# Side-chain changes in a minibinder against a C_GCAxxG_C_C family protein

The target was a C_GCAxxG_C_C family protein from Oscillospiraceae, or possibly one domain of it.

Target sequence: MEEKCLSRCAAAYQYHQDGFNCAQSVVGAFQDLLGMDEKQAMAMAGGFGGGVGGSHAELCGAVSGGVLVLGLLTPHTDSADKEGKRRIYAVAKEFRSRFEAVFGLTRCGELLKARPGVTERNSASACLGVTAHCDNMIVTAVELVEQMLAEERE

Starting binder, 66 residues: QSPRQRYYRRQRRLRREFFRRLERKLRRARARGASGKERLRIVRDEFRRYQRRSNEARRELRRALQ

Modelled complex:
């Protein structure tokens, strides 16, 4: 694990302690790369927390936050660009699959019920000593996004 | 300023301090050829410093709300 990855995971944890929700915390960890006003980024992410609007029924906020980050870093902004659409869908699917490979689940309520732990597959949580469920989801989502970005640079 | 406002202002300050200190320490570590293991240790040590102060701020908020 690279020190850059661990430092972003630490950042996400810190945003969560600052009172931001899971989606906002993941987005915050990548703020330096997004090239967008922090207030606007937090506003866009805000509704995805708590399994969308606190319902606990839909996608985990940490997963939603990761998809928002990937969308901003691999943008599809031209409606006629079929290759751009295919590319962001492939990236989002890959991230979701990796998150599911770590925890077995992606939906907020199911994850809250299962409360999956820390393993070798989400080692940043272990390294930082993170134990709370939401913090584990947040830190792991950031770790996975960072791994995917690092692979692109290689 | 309310106890919650003081708490969140402190958390923001702790976060900014973490990044400032970490950037400086990692830059110096890279200049001296520090290993990946040493650079990871720097991140962990700075995070422990942050956590200690963040926990103190949280305890202070709890006392203020009692």
């Amino acid at each position: 694990m690279e020190e850059k990855c661990l430092s972003r995971c630490a950042a996400a944890y810190q945003y969560h302690q600052d009172g931001f929700n899971c989606a906002q915390s993941v987005v915050g960890a990548f703020q330096d790369l997004l090239g967008m006003d922090e207030k606007q980024a937090m506003a866009m992410a805000g509704g995805f927390g708590g399994g969308v609007g606190g319902s606990h029924a839909e996608l985990c906020g940490a997963v939603s936050g990761g998809v928002l980050v990937l969308g901003l870093l691999t943008p599809h902004t031209d409606s006629a660009d079929k290759e751009g659409k295919r590319r962001i869908y492939a990236v989002a699917k890959e991230f979701r699959s990796r998150f599911e490979a770590v925890f077995g689940l992606t939906r907020c309520g199911e994850l809250l019920k299962a409360r999956p732990g820390v393993t070798e597959r989400n080692s940043a949580s272990a390294c930082l000593g993170v134990t709370a469920h939401c913090d584990n989801m947040i830190v792991t989502a950031v770790e996975l996004v960072e791994q995917m970005l690092a692979e692109e640079r290689e | 300023q309310s106890p919650r406002q003081r708490y969140y202002r402190r958390q923001r300050r702790l976060r900014r301090e973490f990044f400032r200190r970490l950037e400086r320490k990692l830059r110096r570590a890279r200049a001296r050829g520090a290993s990946g293991k040493e650079r990871l240790r720097i991140v962990r040590d700075e995070f422990r410093r942050y956590q200690r102060r963040s926990n103190e701020a949280r305890r202070e908020l709890r006392r203020a709300l009692q």

The site lay mainly along the target's N-terminal helix, from Glu3 to Asp18, with Cys127 and Leu128 nearby. Two binder helices covered it. All structures and outcomes here were computed, and no affinity measurement stands behind them. Each round mutated the incumbent, the best binder so far, and was compared with it.

## Round 1

With phenylalanine in place of Tyr7 and lysine in place of Arg15, predicted binding dropped sharply. Tyr7 had hydrogen-bonded to the backbone of target Gln17, while Arg15 had lain against target Gln14 and Tyr15 and formed a salt bridge with Asp18. The variant could not be placed reliably. Losing either the tyrosine hydroxyl or arginine's broad guanidinium group may have been responsible.

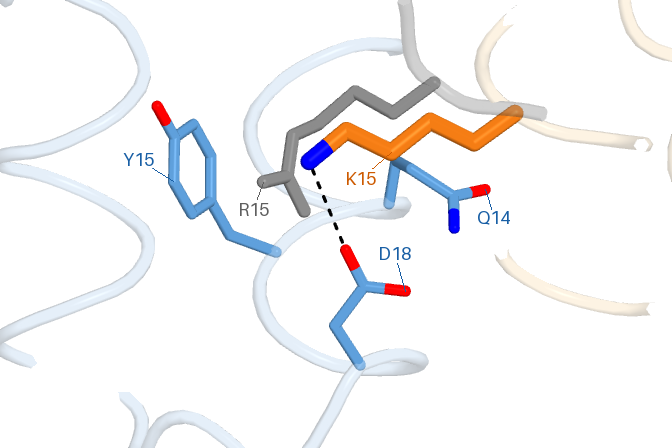
Lysine (orange) in place of Arg15 (gray), with target Gln14, Tyr15 and Asp18 (blue). In every panel, a dashed line is a polar contact in that particular model; the text counts only contacts that most of the models share.

## Round 2

The predicted effect of aspartate in place of Glu23 and isoleucine in place of Arg44 was that binding became stronger. Position 23 had no persistent target contact in either form. In the second helix, position 44 switched from target Cys127 to Leu6, a plausible hydrophobic partner for isoleucine, although neither mutation was tested alone. This variant became the incumbent.

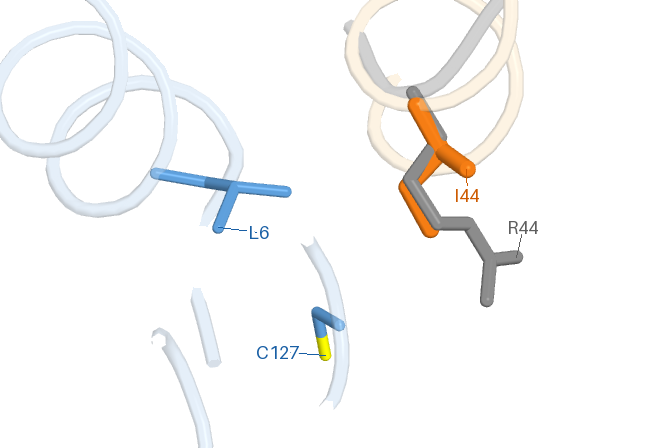
Isoleucine in place of Arg44, with target Leu6 and Cys127.

## Round 3

Checked in silico, lysine in place of Leu26, glutamine in place of Arg39 and alanine in place of Arg58 looked like a major downgrade. Lys26 gained a salt bridge to target Glu3, but Gln39 lost one, and Ala58 gave up a hydrogen bond to target Gln17. The new charge pair apparently could not offset the other changes.

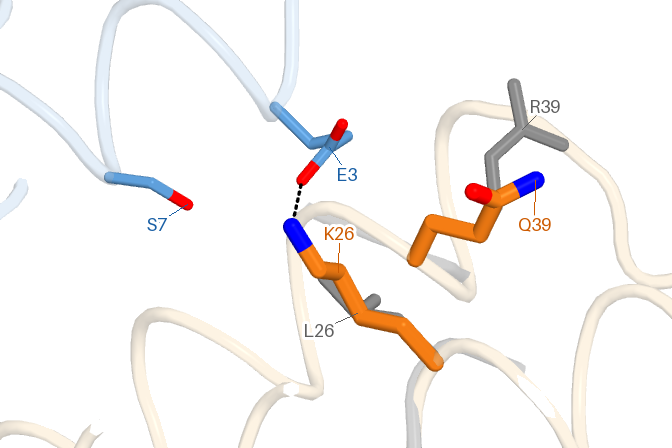
Lysine in place of Leu26 and glutamine in place of Arg39, with target Glu3 and Ser7.

## Round 4

Given threonine in place of both Tyr8 and Leu22, the variant was expected to roughly equal the incumbent in binding. Tyr8 had rested on target Asp18 and Gly19, and Leu22 had grazed Ser7; neither threonine held a contact. Binder Arg12 and Arg15 gained salt bridges to target Glu38, perhaps compensating. The incumbent was retained.

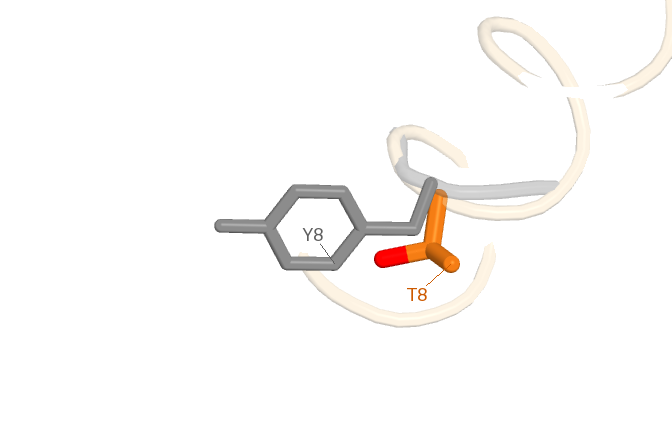
Threonine in place of Tyr8, with the old binder superposed on the new pose and no target residue near enough to draw.

## Round 5

Under leucine in place of Gln11, alanine in place of Arg32 and methionine in place of Tyr50, modelled binding was worse. Leu11 kept contact with target Asp18 but not Gln17, and Met50 with target Gln14 but not Tyr13. Position 32 stayed off the interface. Thinner packing could explain the decline, but no single mutation could be blamed.

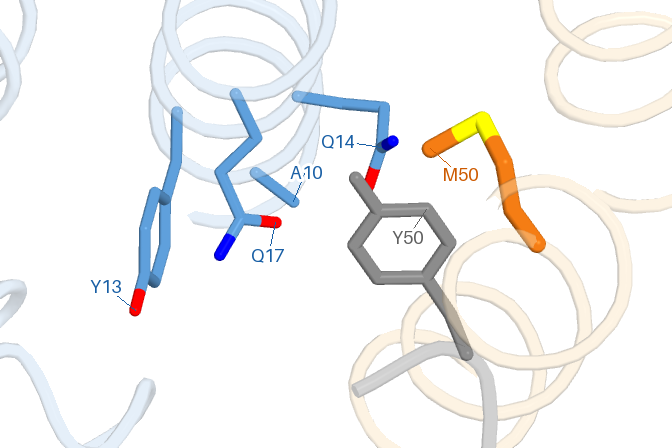
Methionine in place of Tyr50, with target Ala10, Tyr13, Gln14 and Gln17.

## Round 6

With alanine in place of Arg9, leucine in place of Gln11 and valine in place of Leu26, predicted binding rose. Position 9 had no stable contact before or after, and Leu11 again lay on target Asp18. Val26 settled against target Glu3, which leucine had only brushed. Binder Arg15 gained a salt bridge to target Glu38, and Val43 reached target Ser7, suggesting a modest reseating. All three mutations were carried forward, so Leu11 was tolerable in this combination.

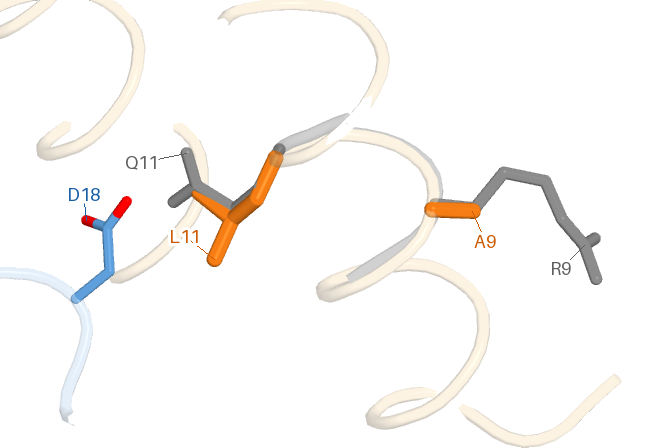
Leucine in place of Gln11 and alanine in place of Arg9, with target Asp18 and the old binder superposed on the new pose.

## Round 7

The effect of lysine in place of Leu11, tyrosine in place of Phe19 and asparagine in place of Gln51 was that predicted binding became much weaker. Lys11 traded packing on target Asp18 for a hydrogen bond to the Gln17 backbone. Tyr19 stayed on target Ala11, and position 51 remained marginal. Binder Arg15 lost target Glu38, and Val26 lost Glu3. A hydroxyl beside a nonpolar alanine may have been unfavorable, but the cause was not isolated.

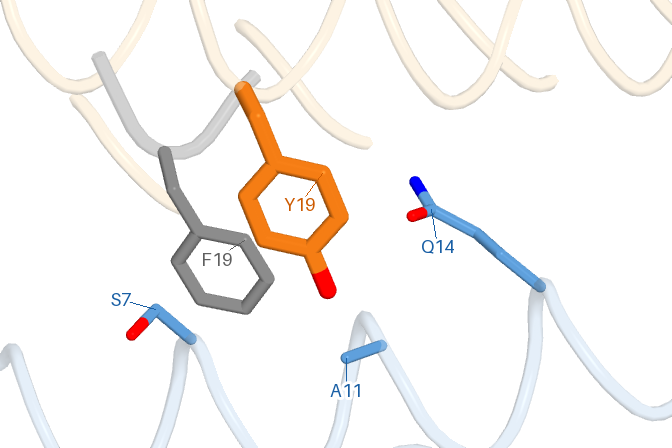
Tyrosine in place of Phe19, with target Ser7, Ala11 and Gln14.

## Round 8

In silico, methionine in place of Tyr50 and lysine in place of Arg58 made little difference to predicted binding. Methionine preserved the packing on target Gln14, and lysine lost only faint contacts with target Gln17 and Asp18. An aromatic ring at position 50 thus seemed dispensable here. Neither mutation was kept.

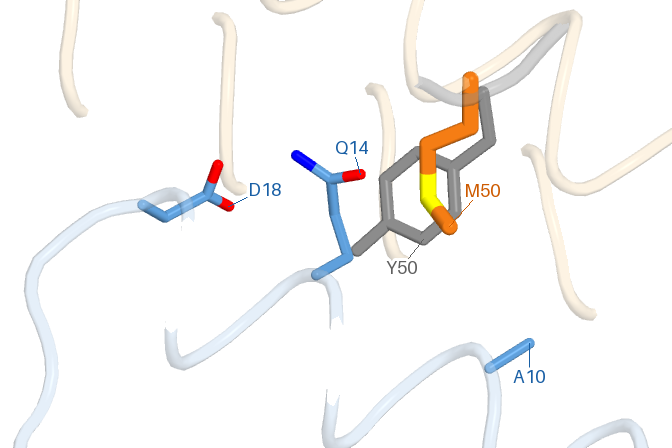
Methionine in place of Tyr50, with target Ala10, Gln14 and Asp18.

## Round 9

Given tyrosine in place of Arg30 and tryptophan in place of Phe47, the variant was expected to bind far less well than the incumbent. Tyr30 replaced a salt bridge to target Glu3 with a hydrogen bond and packing. Trp47 kept target Ala10, Tyr13 and Leu128 and added a hydrogen bond to Gln14. However, binder Arg15 lost its bridge to target Asp18, and binder Arg12 approached the like-charged target Lys39. Charge pairing may have outweighed the added contacts.

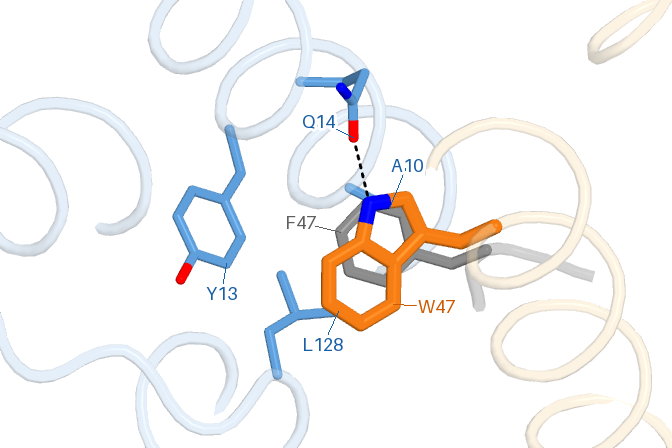
Tryptophan in place of Phe47, with target Ala10, Tyr13, Gln14 and Leu128.

## Round 10

Under methionine in place of Arg15 and tryptophan in place of Leu40, modelled binding was much worse. Met15 still lay on target Tyr15 but lost the hydrogen bond to it and the salt bridges to Asp18 and Glu38. Trp40 extended beyond target Glu3 and Leu6 to Met1 and Cys127. That wider footprint apparently did not make up for a neutral side chain facing an acidic patch.

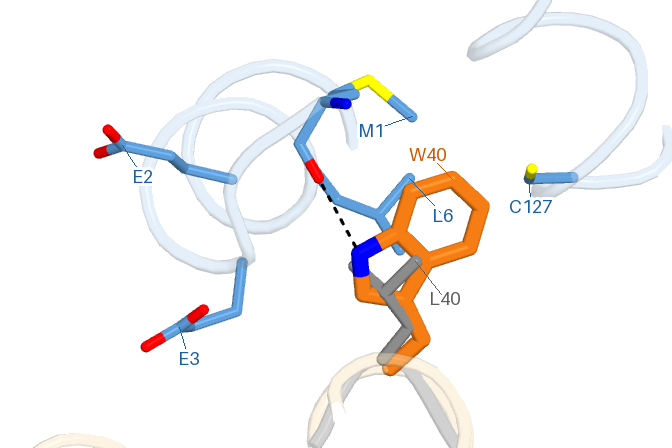
Tryptophan in place of Leu40, with target Met1, Glu2, Glu3, Leu6 and Cys127.

## Round 11

With aspartate in place of Leu11, histidine in place of Arg48 and isoleucine in place of Tyr50, predicted binding fell steeply. Asp11 put a negative charge beside target Asp18, making repulsion a plausible cause. His48 lost arginine's hydrogen bond to the backbone of target Leu128, while Ile50 maintained contact with target Gln14.

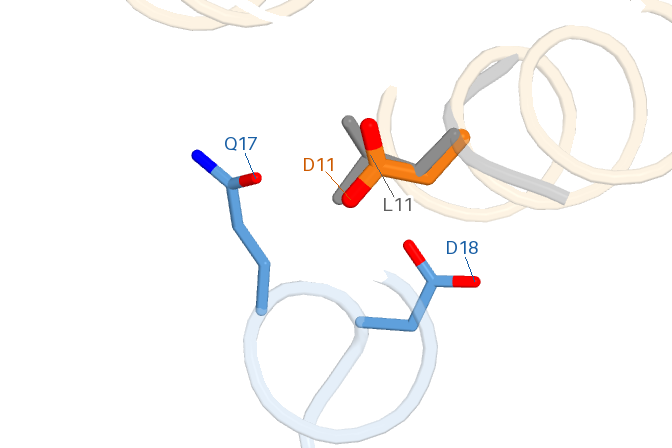
Aspartate in place of Leu11, with target Gln17 and Asp18 and the old binder superposed on the new pose.

## Round 12

The effect of leucine in place of Arg15 and valine in place of Phe47 was that computed binding became far weaker. No dependable pose emerged. Leucine could not supply arginine's polar bonds to target Tyr15, Asp18 and Glu38, and valine was probably too small to span target Ala10, Tyr13 and Leu128.

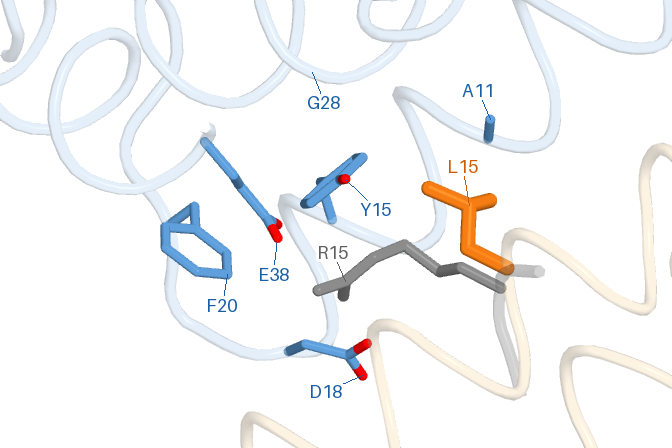
Leucine in place of Arg15, with target Ala11, Tyr15, Asp18, Phe20, Gly28 and Glu38.

## Round 13

Checked in silico, alanine in place of Leu40 and leucine in place of Phe47 looked like a severe loss for predicted binding. Ala40 left target Glu3 and only skimmed Leu6. Leu47 kept phenylalanine's partners, though with less surface to offer them. Both mutations removed hydrophobic bulk, which probably loosened the fit of the second helix.

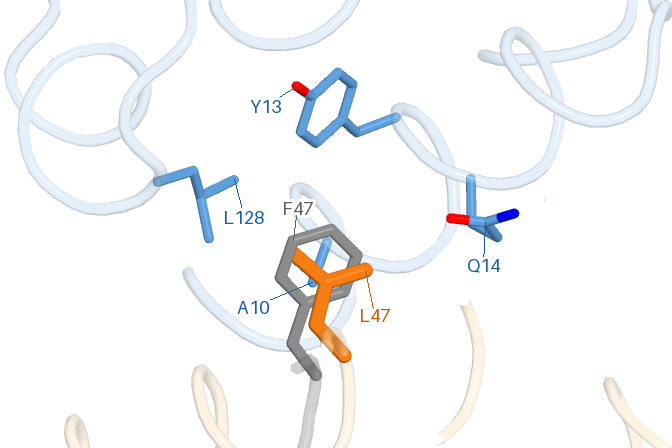
Leucine in place of Phe47, with target Ala10, Tyr13, Gln14 and Leu128.

## Round 14

Given histidine in place of Arg15, phenylalanine in place of Leu40 and glutamine in place of Arg58, expected binding fell well short of the incumbent's. His15 hydrogen-bonded to target Tyr15 and Asp18 but formed no salt bridge. Phe40 spread onto target Met1 and Glu2, Gln58 made no lasting contact, and binder Arg12 again neared target Lys39. As in round 10, a larger residue at position 40 did not rescue a variant lacking Arg15.

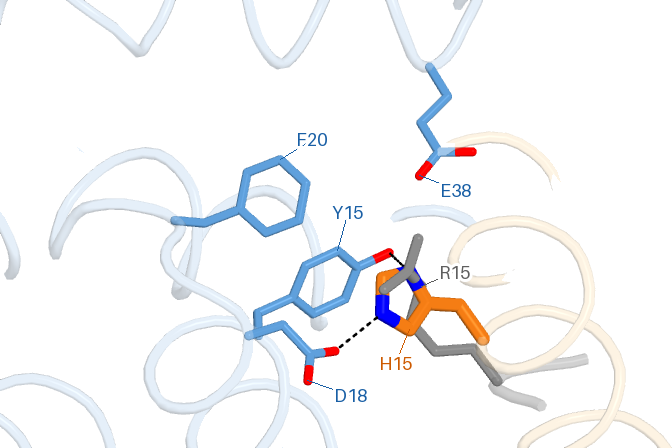
Histidine in place of Arg15, with target Tyr15, Asp18, Phe20 and Glu38.

## Round 15

Under lysine in place of Arg48 and alanine in place of Ser54, modelled binding was essentially unaffected. The hydrogen bond to the target Leu128 backbone disappeared, as did serine's light contacts with target Gln14 and Asp18. Binder Arg15 also lost target Glu38, while packing increased elsewhere on the first helix. None of the lost interactions appeared indispensable, and the incumbent stood.

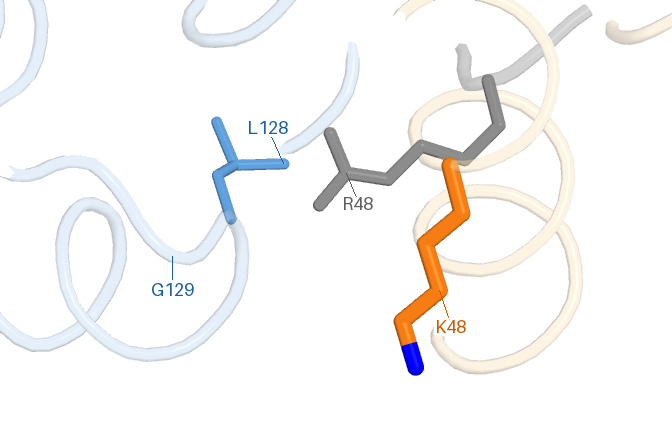
Lysine in place of Arg48, with target Leu128 and Gly129.

## Round 16

With valine in place of Leu22 and arginine in place of Gly36, predicted binding rose. Val22 grazed target Ser7 as leucine had, Arg36 made slight new contact with target Met1 and Glu2, and binder Phe18 gained packing on target Ala10. These small shifts did not clearly explain the gain. The variant became the incumbent.

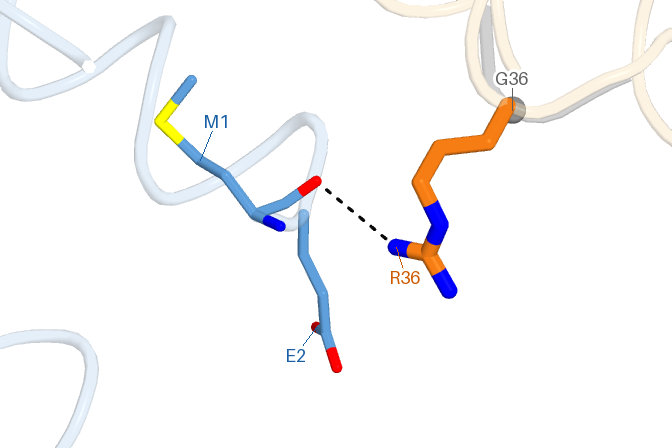
Arginine in place of Gly36, with target Met1 and Glu2.

## Round 17

The predicted effect of glycine in place of Arg36 and lysine in place of Arg58 was that binding stayed about the same. Gly36 only brushed target Glu3. Lys58 lost a hydrogen bond to the target Gln17 backbone and a salt bridge to Asp18. The tolerated reversal at position 36 pointed tentatively to Val22 as the source of the previous gain. The incumbent was retained.

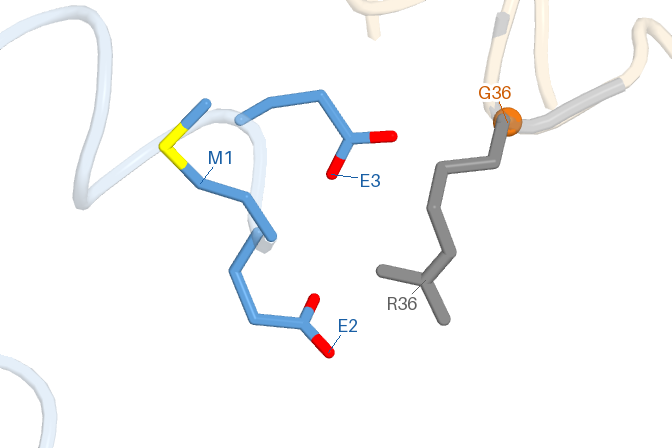
Glycine in place of Arg36, with target Met1, Glu2 and Glu3.

## Final design and target preferences

The round 16 design was the best overall, with a confidently modelled interface and far better predicted binding than the start. It carried Ala9, Leu11, Val22, Asp23, Val26, Arg36 and Ile44.

Final sequence: QSPRQRYYARLRRLRREFFRRVDRKVRRARARGASRKERLRIVIDEFRRYQRRSNEARRELRRALQ

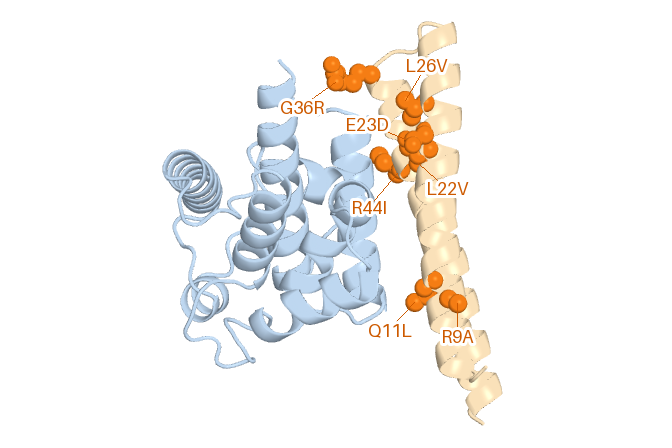
The final complex, with the target pale blue, the binder pale orange and side chains that differ from the start as orange spheres.

The predictions favored a hydrophobic center flanked by positive charges, although the mutations came in combinations, so single-position preferences remain inferences. In the center, binder Phe47 covered target Ala10, Tyr13 and Leu128. Binder Leu40, Val43 and Ile44 gathered around target Leu6, while binder Phe18 and Phe19 covered target Ser7, Ala10 and Ala11. Variants with larger or smaller residues at positions 40 and 47 all fared much worse.

At one end, the predictions favored arginine at binder position 15, facing target Tyr15, Asp18 and Glu38; every variant replacing it did poorly, even with lysine. At the other, they favored Arg30 and Arg39 paired with target Glu3, alongside compact Val26. Binder positions 48, 50, 54 and 58 tolerated some substitutions. The changes to avoid were a charged residue at position 11, particularly an acid beside target Asp18, and trading the charge pairs at either end for extra bulk.